# Side-chain replacements at a nanobody–hemerythrin interface

Hemerythrin, the target: MGFEIPEPFVWDESFMVFYEELDEEHKGLFQACFDMSKDKTSKKALEKFQQVISDHFVNEETYMIRAIYPALMPHKRQHDAFLHKIEDWEAPVSDVDVIFAKDWLVNHIKTTDFKYIGKLYHAKGVTDR

The starting nanobody, or binder: EVQLVESGGGLVQAGESLRLSCAASGSIADAELVGWYRQPPGKQREGVAAILSSGKAYYAESVKGRFAISKANAKNTVYLQMNSLRPEDTAVYYCKVILGYYSYWGQGTQVTVSS

The site lay mainly on two helical stretches of the target, Pro74 to Lys85 and Asp95 to Trp104, with the N-terminus at one edge. The binder approached it with all three complementarity-determining regions (CDRs) and with framework Tyr37, which rested against target Val96 and hydrogen-bonded to Asp97. Residues were numbered sequentially along each chain, without an antibody numbering scheme.

Every structure and binding outcome here was computed, and none was measured. Each variant was built on, and compared with, the best design up to that point, called the working design.

## The binder's loops and the Val96–Asp103 face

The first variant carried lysine in place of Leu52 in CDR2 and arginine in place of Tyr101 in CDR3. The leucine had packed against target Ile99, Phe100 and Asp103, and the tyrosine against Asp80, Ala81 and His84. The pair was predicted to be strongly affinity-reducing and was discarded. No reliable binding arrangement emerged. A charge may have been poorly accommodated beside target Ile99 and Phe100, although the arginine could also have been responsible.

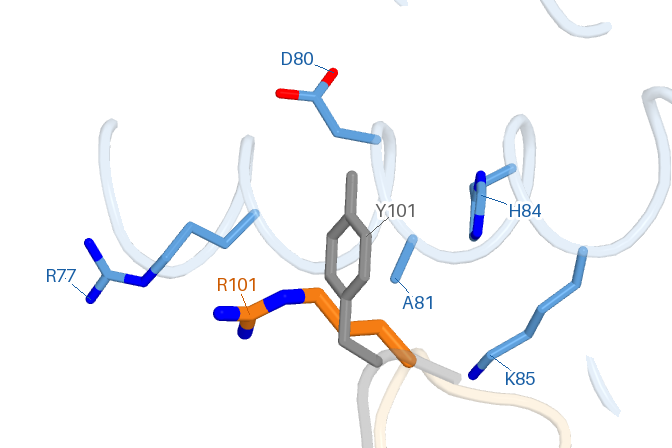
Arginine in place of binder Tyr101, laid onto the earlier design's pose near target Arg77, Asp80, Ala81, His84 and Lys85, with the old side chain gray, the new one orange and target residues blue. In every panel, a dashed line is a polar contact in that particular model; only those that persist from model to model count as bonds in the text.

Leucine in place of Val34 in CDR1 was combined with arginine in place of Ser53 in CDR2. The valine had made no consistent target contact, while the serine had hydrogen-bonded to target Asp103. With these replacements, the binder was predicted to bind better, and it became the working design. Leu34 also stayed clear of the target, and Arg53 only grazed Gly2 and Asp103. Binder Tyr101 exchanged its contacts with Asp80 and His84 for one with Arg77. These changes did not readily explain the gain.

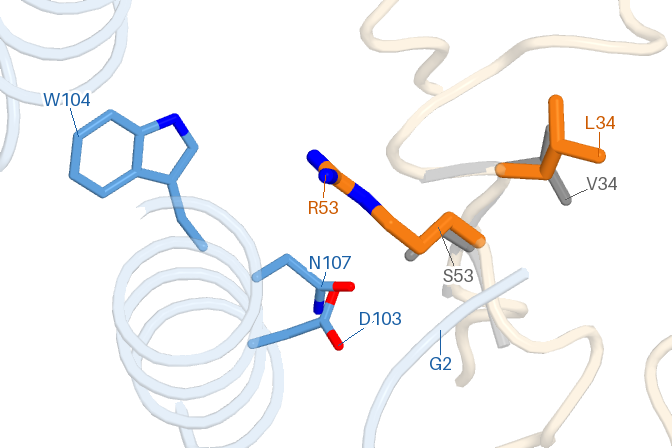
Arginine in place of binder Ser53 and leucine in place of Val34, with target Gly2, Asp103, Trp104 and Asn107.

Next came phenylalanine in place of Leu33 in CDR1 and isoleucine in place of Ser103 in CDR3. The leucine had lain against target Phe100, and the serine had brushed Lys85. The pair rendered the binder more potent in the prediction, and both were carried forward. Phe33 spanned target Val96 and Phe100, Ile103 packed against Lys85, and binder Glu32 gained contact with Phe100. The larger ring probably covered more nonpolar surface, and isoleucine could suit the hydrocarbon stem of lysine, but their contributions were not separated.

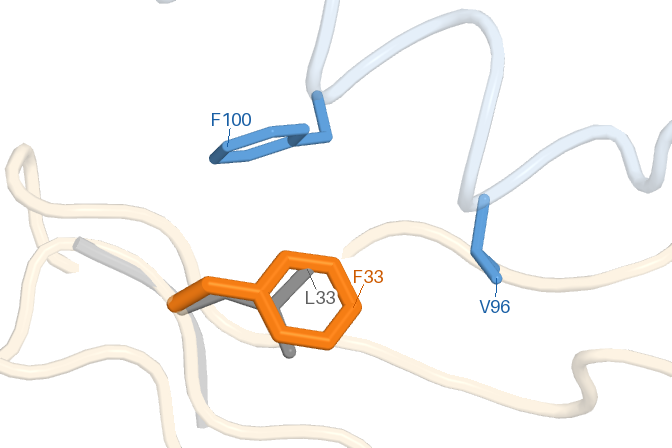
Phenylalanine in place of binder Leu33, with target Val96 and Phe100.

Within CDR2, glycine in place of Ser54 accompanied asparagine in place of Tyr58. The serine had just reached target Gly2, and the tyrosine had packed against Ile99. The computed outcome was affinity-reducing, so neither was kept. Both contacts persisted, while binder Tyr101 shifted from Arg77 to His84. A small polar amide may have covered Ile99 less well than a ring, or glycine may have loosened the loop.

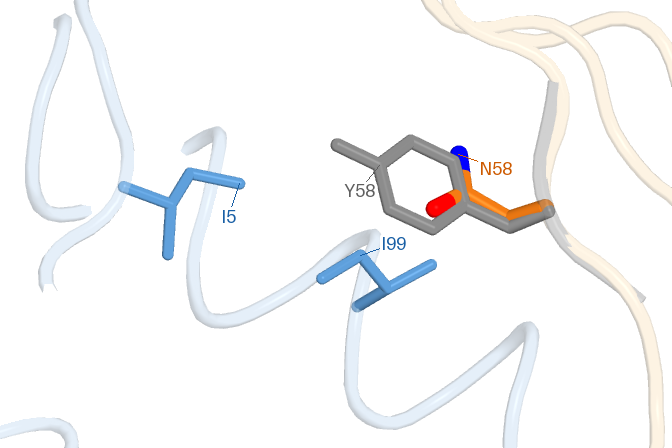
Asparagine in place of binder Tyr58, with target Ile5 and Ile99.

Threonine in place of Ala57 in CDR2 was paired with glutamate in place of Ile103 in CDR3. The alanine had lacked a regular partner, whereas the isoleucine had rested on target Lys85. So altered, the binder was expected to bind worse, and the working design stood. Thr57 remained out of contact, and Glu103 scarcely met Lys85 despite its opposite charge. Binder Arg53 gained packing against Met1, but Glu32 lost its salt bridge to Lys85 and its Phe100 contact, and binder Gly100 lost its backbone hydrogen bond to Lys85. The added acid may have disturbed the arrangement around that lysine.

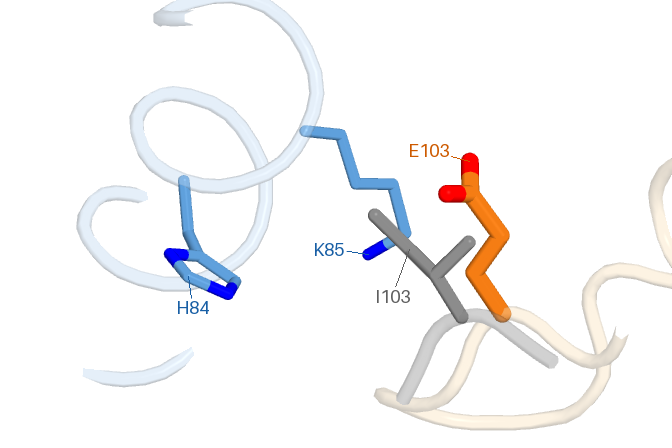
Glutamate in place of binder Ile103, with target His84 and Lys85.

Valine in place of Phe33 was tested alone, at the CDR1 position that covered target Val96 and Phe100. It rendered the binder far less potent in the prediction and was dropped. The complex could no longer be modelled with confidence. Since both leucine and phenylalanine had supported an interface, valine was probably too short to fill this space.

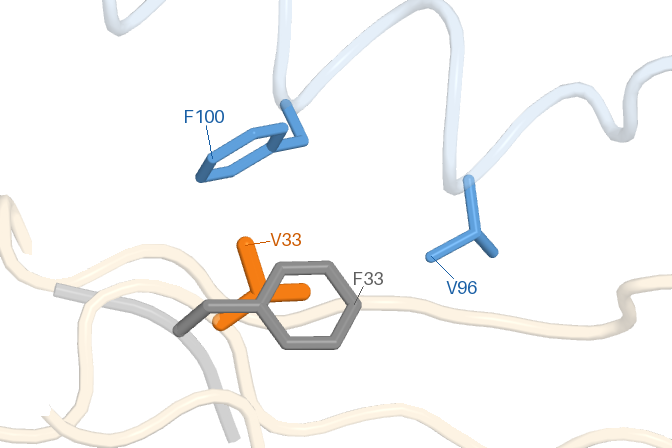
Valine in place of binder Phe33, with target Val96 and Phe100.

## The Arg77–Lys85 helix

Phenylalanine in place of Tyr58 in CDR2 was joined by tryptophan in place of Tyr101 in CDR3. The former tyrosine had contacted target Ile99, and the latter Arg77, Gln78 and Ala81. This variant was predicted to be affinity-reducing and was set aside. Phe58 still met Ile99, while Trp101 lay against Asp80, Ala81 and His84. The bulkier ring's move away from Arg77 may have been costly, as may the missing hydroxyl at position 58.

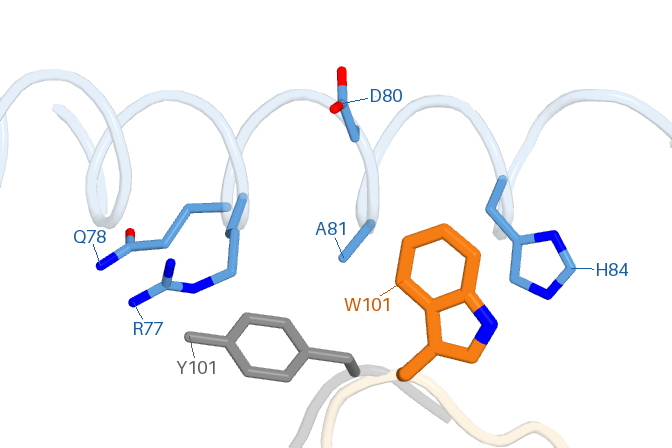
Tryptophan in place of binder Tyr101, with target Arg77, Gln78, Asp80, Ala81 and His84.

Another variant put aspartate in place of Tyr101 and serine in place of Ile103, both in CDR3. These residues had packed against the target's Arg77–Gln78–Ala81 patch and Lys85, respectively. With the pair present, the binder was expected to bind about the same, and the working design was retained. Asp101 packed only against Ala81, and Ser103 touched Lys85 lightly. Either the lost packing mattered little, or an acid near the positively charged Arg77 offset it.

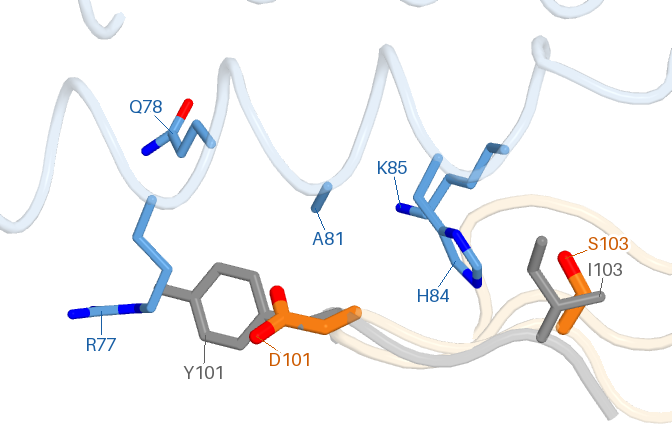
Aspartate in place of binder Tyr101 and serine in place of Ile103, with target Arg77, Gln78, Ala81, His84 and Lys85.

Glutamine in place of Glu32 altered the CDR1 residue that had formed a salt bridge with target Lys85 and leaned on Phe100. This replacement rendered the binder much less potent in the prediction and was not adopted. Gln32 retained only a faint contact with Lys85. Because glutamine is nearly the same shape as glutamate but uncharged, the result pointed to the importance of the negative charge.

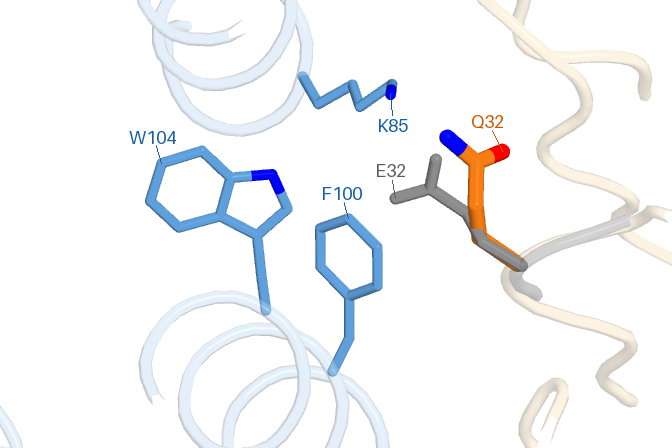
Glutamine in place of binder Glu32, with target Lys85, Phe100 and Trp104.

Glycine in place of Leu99 removed a CDR3 side chain that had made no lasting target contact. It was predicted to be affinity-enhancing and entered the working design. The backbone of Gly99 formed a hydrogen bond to target Lys85, although binder Glu32 lost its packing against Phe100. Glycine can adopt backbone angles that other residues resist, which probably let the loop turn toward the lysine.

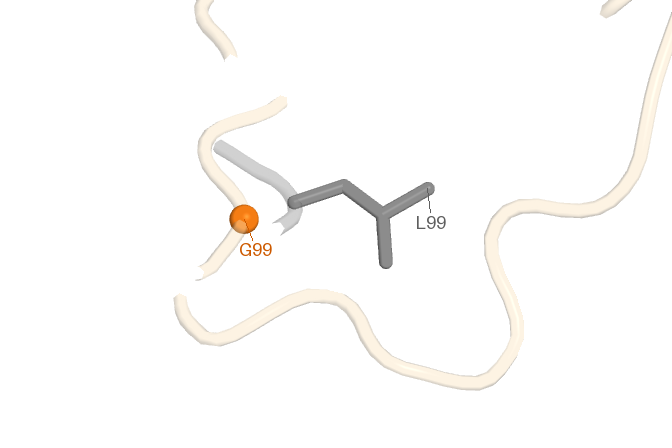
Glycine in place of binder Leu99, with no target residue close enough to be drawn.

## The N-terminal edge and the CDR3 loop

Tryptophan in place of Arg53 was combined with phenylalanine in place of Tyr58, both in CDR2. The arginine had by then only skimmed target Met1, and the tyrosine had packed against Ile99. With these replacements, the binder was expected to bind worse, and they were rejected. Trp53 made a backbone hydrogen bond to target Asp103 and packed against Asn107, Phe58 added Asp95 and Val96, and binder Ser54 settled against Gly2. However, binder Tyr37 and Ala50 left Val96, and the Glu32–Lys85 salt bridge broke. The new contacts appeared to come at the expense of more valuable ones.

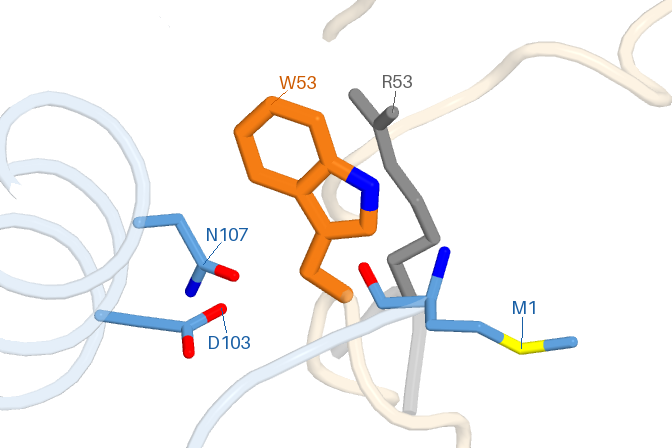
Tryptophan in place of binder Arg53, with target Met1, Asp103 and Asn107.

Serine in place of Arg53 in CDR2 was tried with glutamine in place of Tyr101 in CDR3. The arginine had grazed target Met1, and the tyrosine had covered Arg77 and Ala81. The pair rendered the binder less potent in the prediction and was not retained. Ser53 hydrogen-bonded to target Asp103 and Asn107, whereas Gln101 made only glancing contacts with Arg77, Gln78 and Ala81. Binder Ser54 gained packing against Gly2, and Tyr58 against Asp95 and Val96, but Tyr37 and Ala50 again left Val96. Drawing CDR2 closer may have tilted the binder away from those contacts.

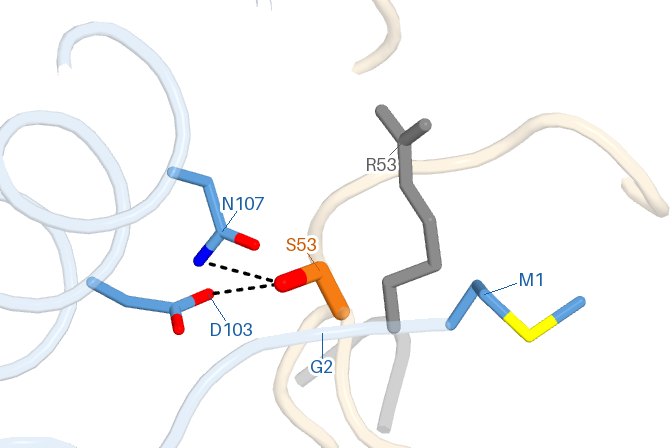
Serine in place of binder Arg53, with target Met1, Gly2, Asp103 and Asn107.

Arginine in place of Gly99 changed a CDR3 residue whose backbone had bonded to target Lys85. The computed outcome was affinity-reducing, and glycine stayed. Arg99 found no stable partner, and binder Phe33 lost contact with Val96. As with leucine earlier, a side chain here seemed to hinder the hydrogen-bonding conformation, and a positive charge near Lys85 may have added to the cost.

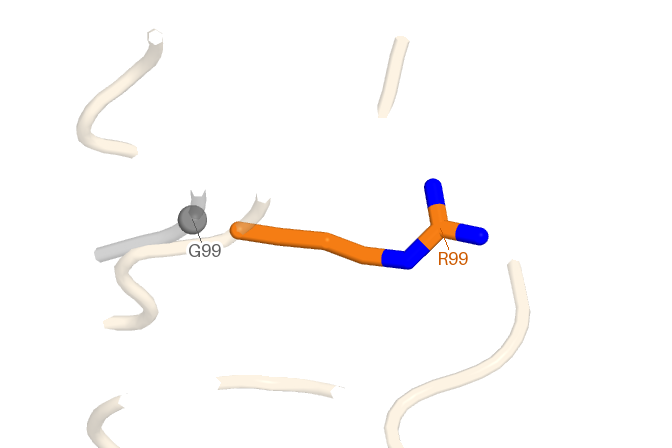
Arginine in place of binder Gly99, with no target residue close enough to be drawn.

Valine was introduced in place of both Arg53 in CDR2, which had brushed target Met1, and Tyr101 in CDR3, which had packed against Arg77 and Ala81. With both valines, the binder was expected to bind far worse, and neither was kept. Val53 lightly touched target Gly2, Asp103 and Asn107, while Val101 packed only against Ala81. The bond from binder Gly99 to Lys85 disappeared. Since aspartate had been tolerated at position 101 in an earlier pair, lost bulk alone was an unlikely explanation; valine's branching may have constrained either loop.

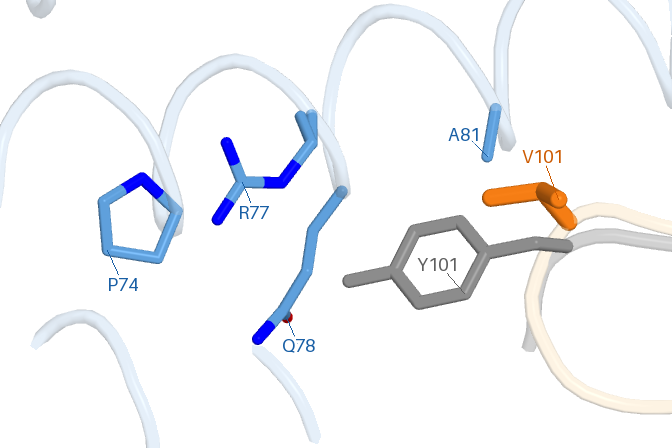
Valine in place of binder Tyr101, with target Pro74, Arg77, Gln78 and Ala81.

## Around target Lys85, Val96 and Phe100

Phenylalanine in place of Glu32 in CDR1 accompanied valine in place of Ser54 in CDR2. The glutamate had formed the salt bridge with target Lys85, and the serine had lain just within reach of Gly2. The pair rendered the binder far less potent in the prediction and was discarded. No dependable pose was obtained. Loss of the charge was a likely cause, in keeping with the glutamine variant, although valine may have contributed.

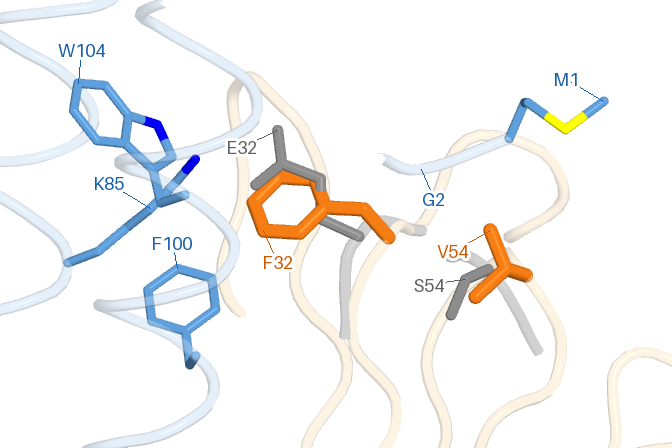
Phenylalanine in place of binder Glu32 and valine in place of Ser54, laid onto the earlier design's pose near target Met1, Gly2, Lys85, Phe100 and Trp104.

Phenylalanine in place of Ala50 in CDR2 was paired with glutamate in place of Ile98 in CDR3. The alanine had sat against target Val96, and the isoleucine against Lys85 and Phe100. The combination was predicted to be strongly affinity-reducing and was not carried forward. Its placement on the target was too uncertain to assign contacts. The ring may have crowded Val96, the acid may have been buried against Phe100, or both.

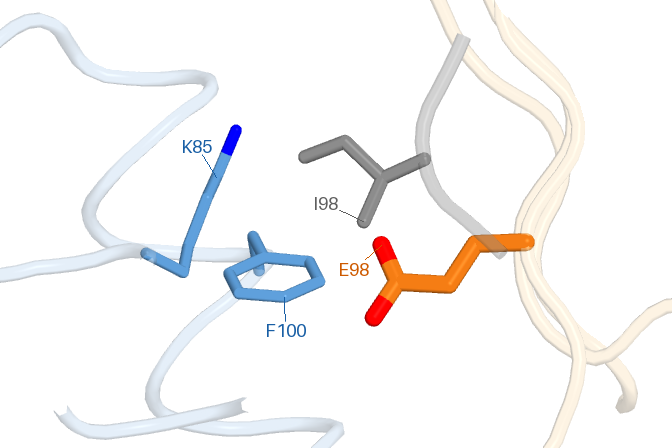
Glutamate in place of binder Ile98, with target Lys85 and Phe100.

## The resulting interface

The best design overall carried Phe33, Leu34, Arg53, Gly99 and Ile103. It was predicted to bind far better than the starting nanobody, with a confidently modelled interface.

Its sequence was: EVQLVESGGGLVQAGESLRLSCAASGSIADAEFLGWYRQPPGKQREGVAAILRSGKAYYAESVKGRFAISKANAKNTVYLQMNSLRPEDTAVYYCKVIGGYYIYWGQGTQVTVSS

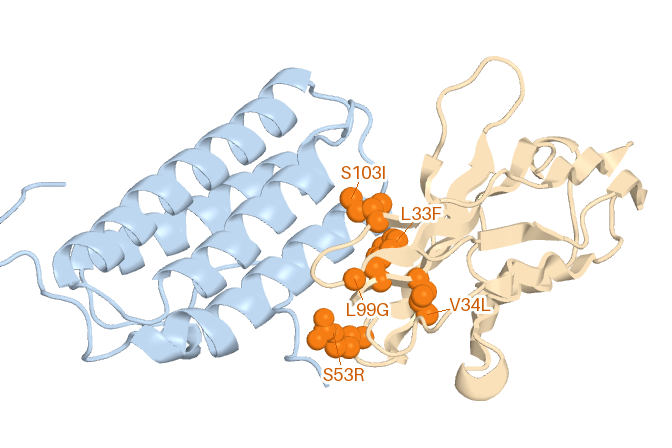
The whole final complex, with the target pale blue, the binder pale orange and the side chains that differ from the start as orange spheres.

The predictions favored a binder that both engaged target Lys85 and covered the nonpolar face of Val96, Ile99 and Phe100. Single replacements gave the clearest evidence, supporting a negative charge at binder position 32, a large hydrophobic side chain at 33, and glycine at 99, whose backbone joined that of binder Gly100 in bonding to Lys85. The favored design also kept Tyr37 and a small Ala50 against Val96, Leu52 and Tyr58 against Ile99, and Ile98 against Lys85 and Phe100, although none of these was tested alone. Tyr101 and Ile103 of the binder appeared more replaceable, and the benefit of Leu34 with Arg53 remained unexplained.

The predictions argued against neutralizing binder Glu32, shortening position 33 to valine, or placing a long side chain at 99. Less directly, they disfavored charges against the nonpolar face, bulk at position 50, and extra CDR2 contacts gained by pulling Tyr37 and Ala50 away from target Val96.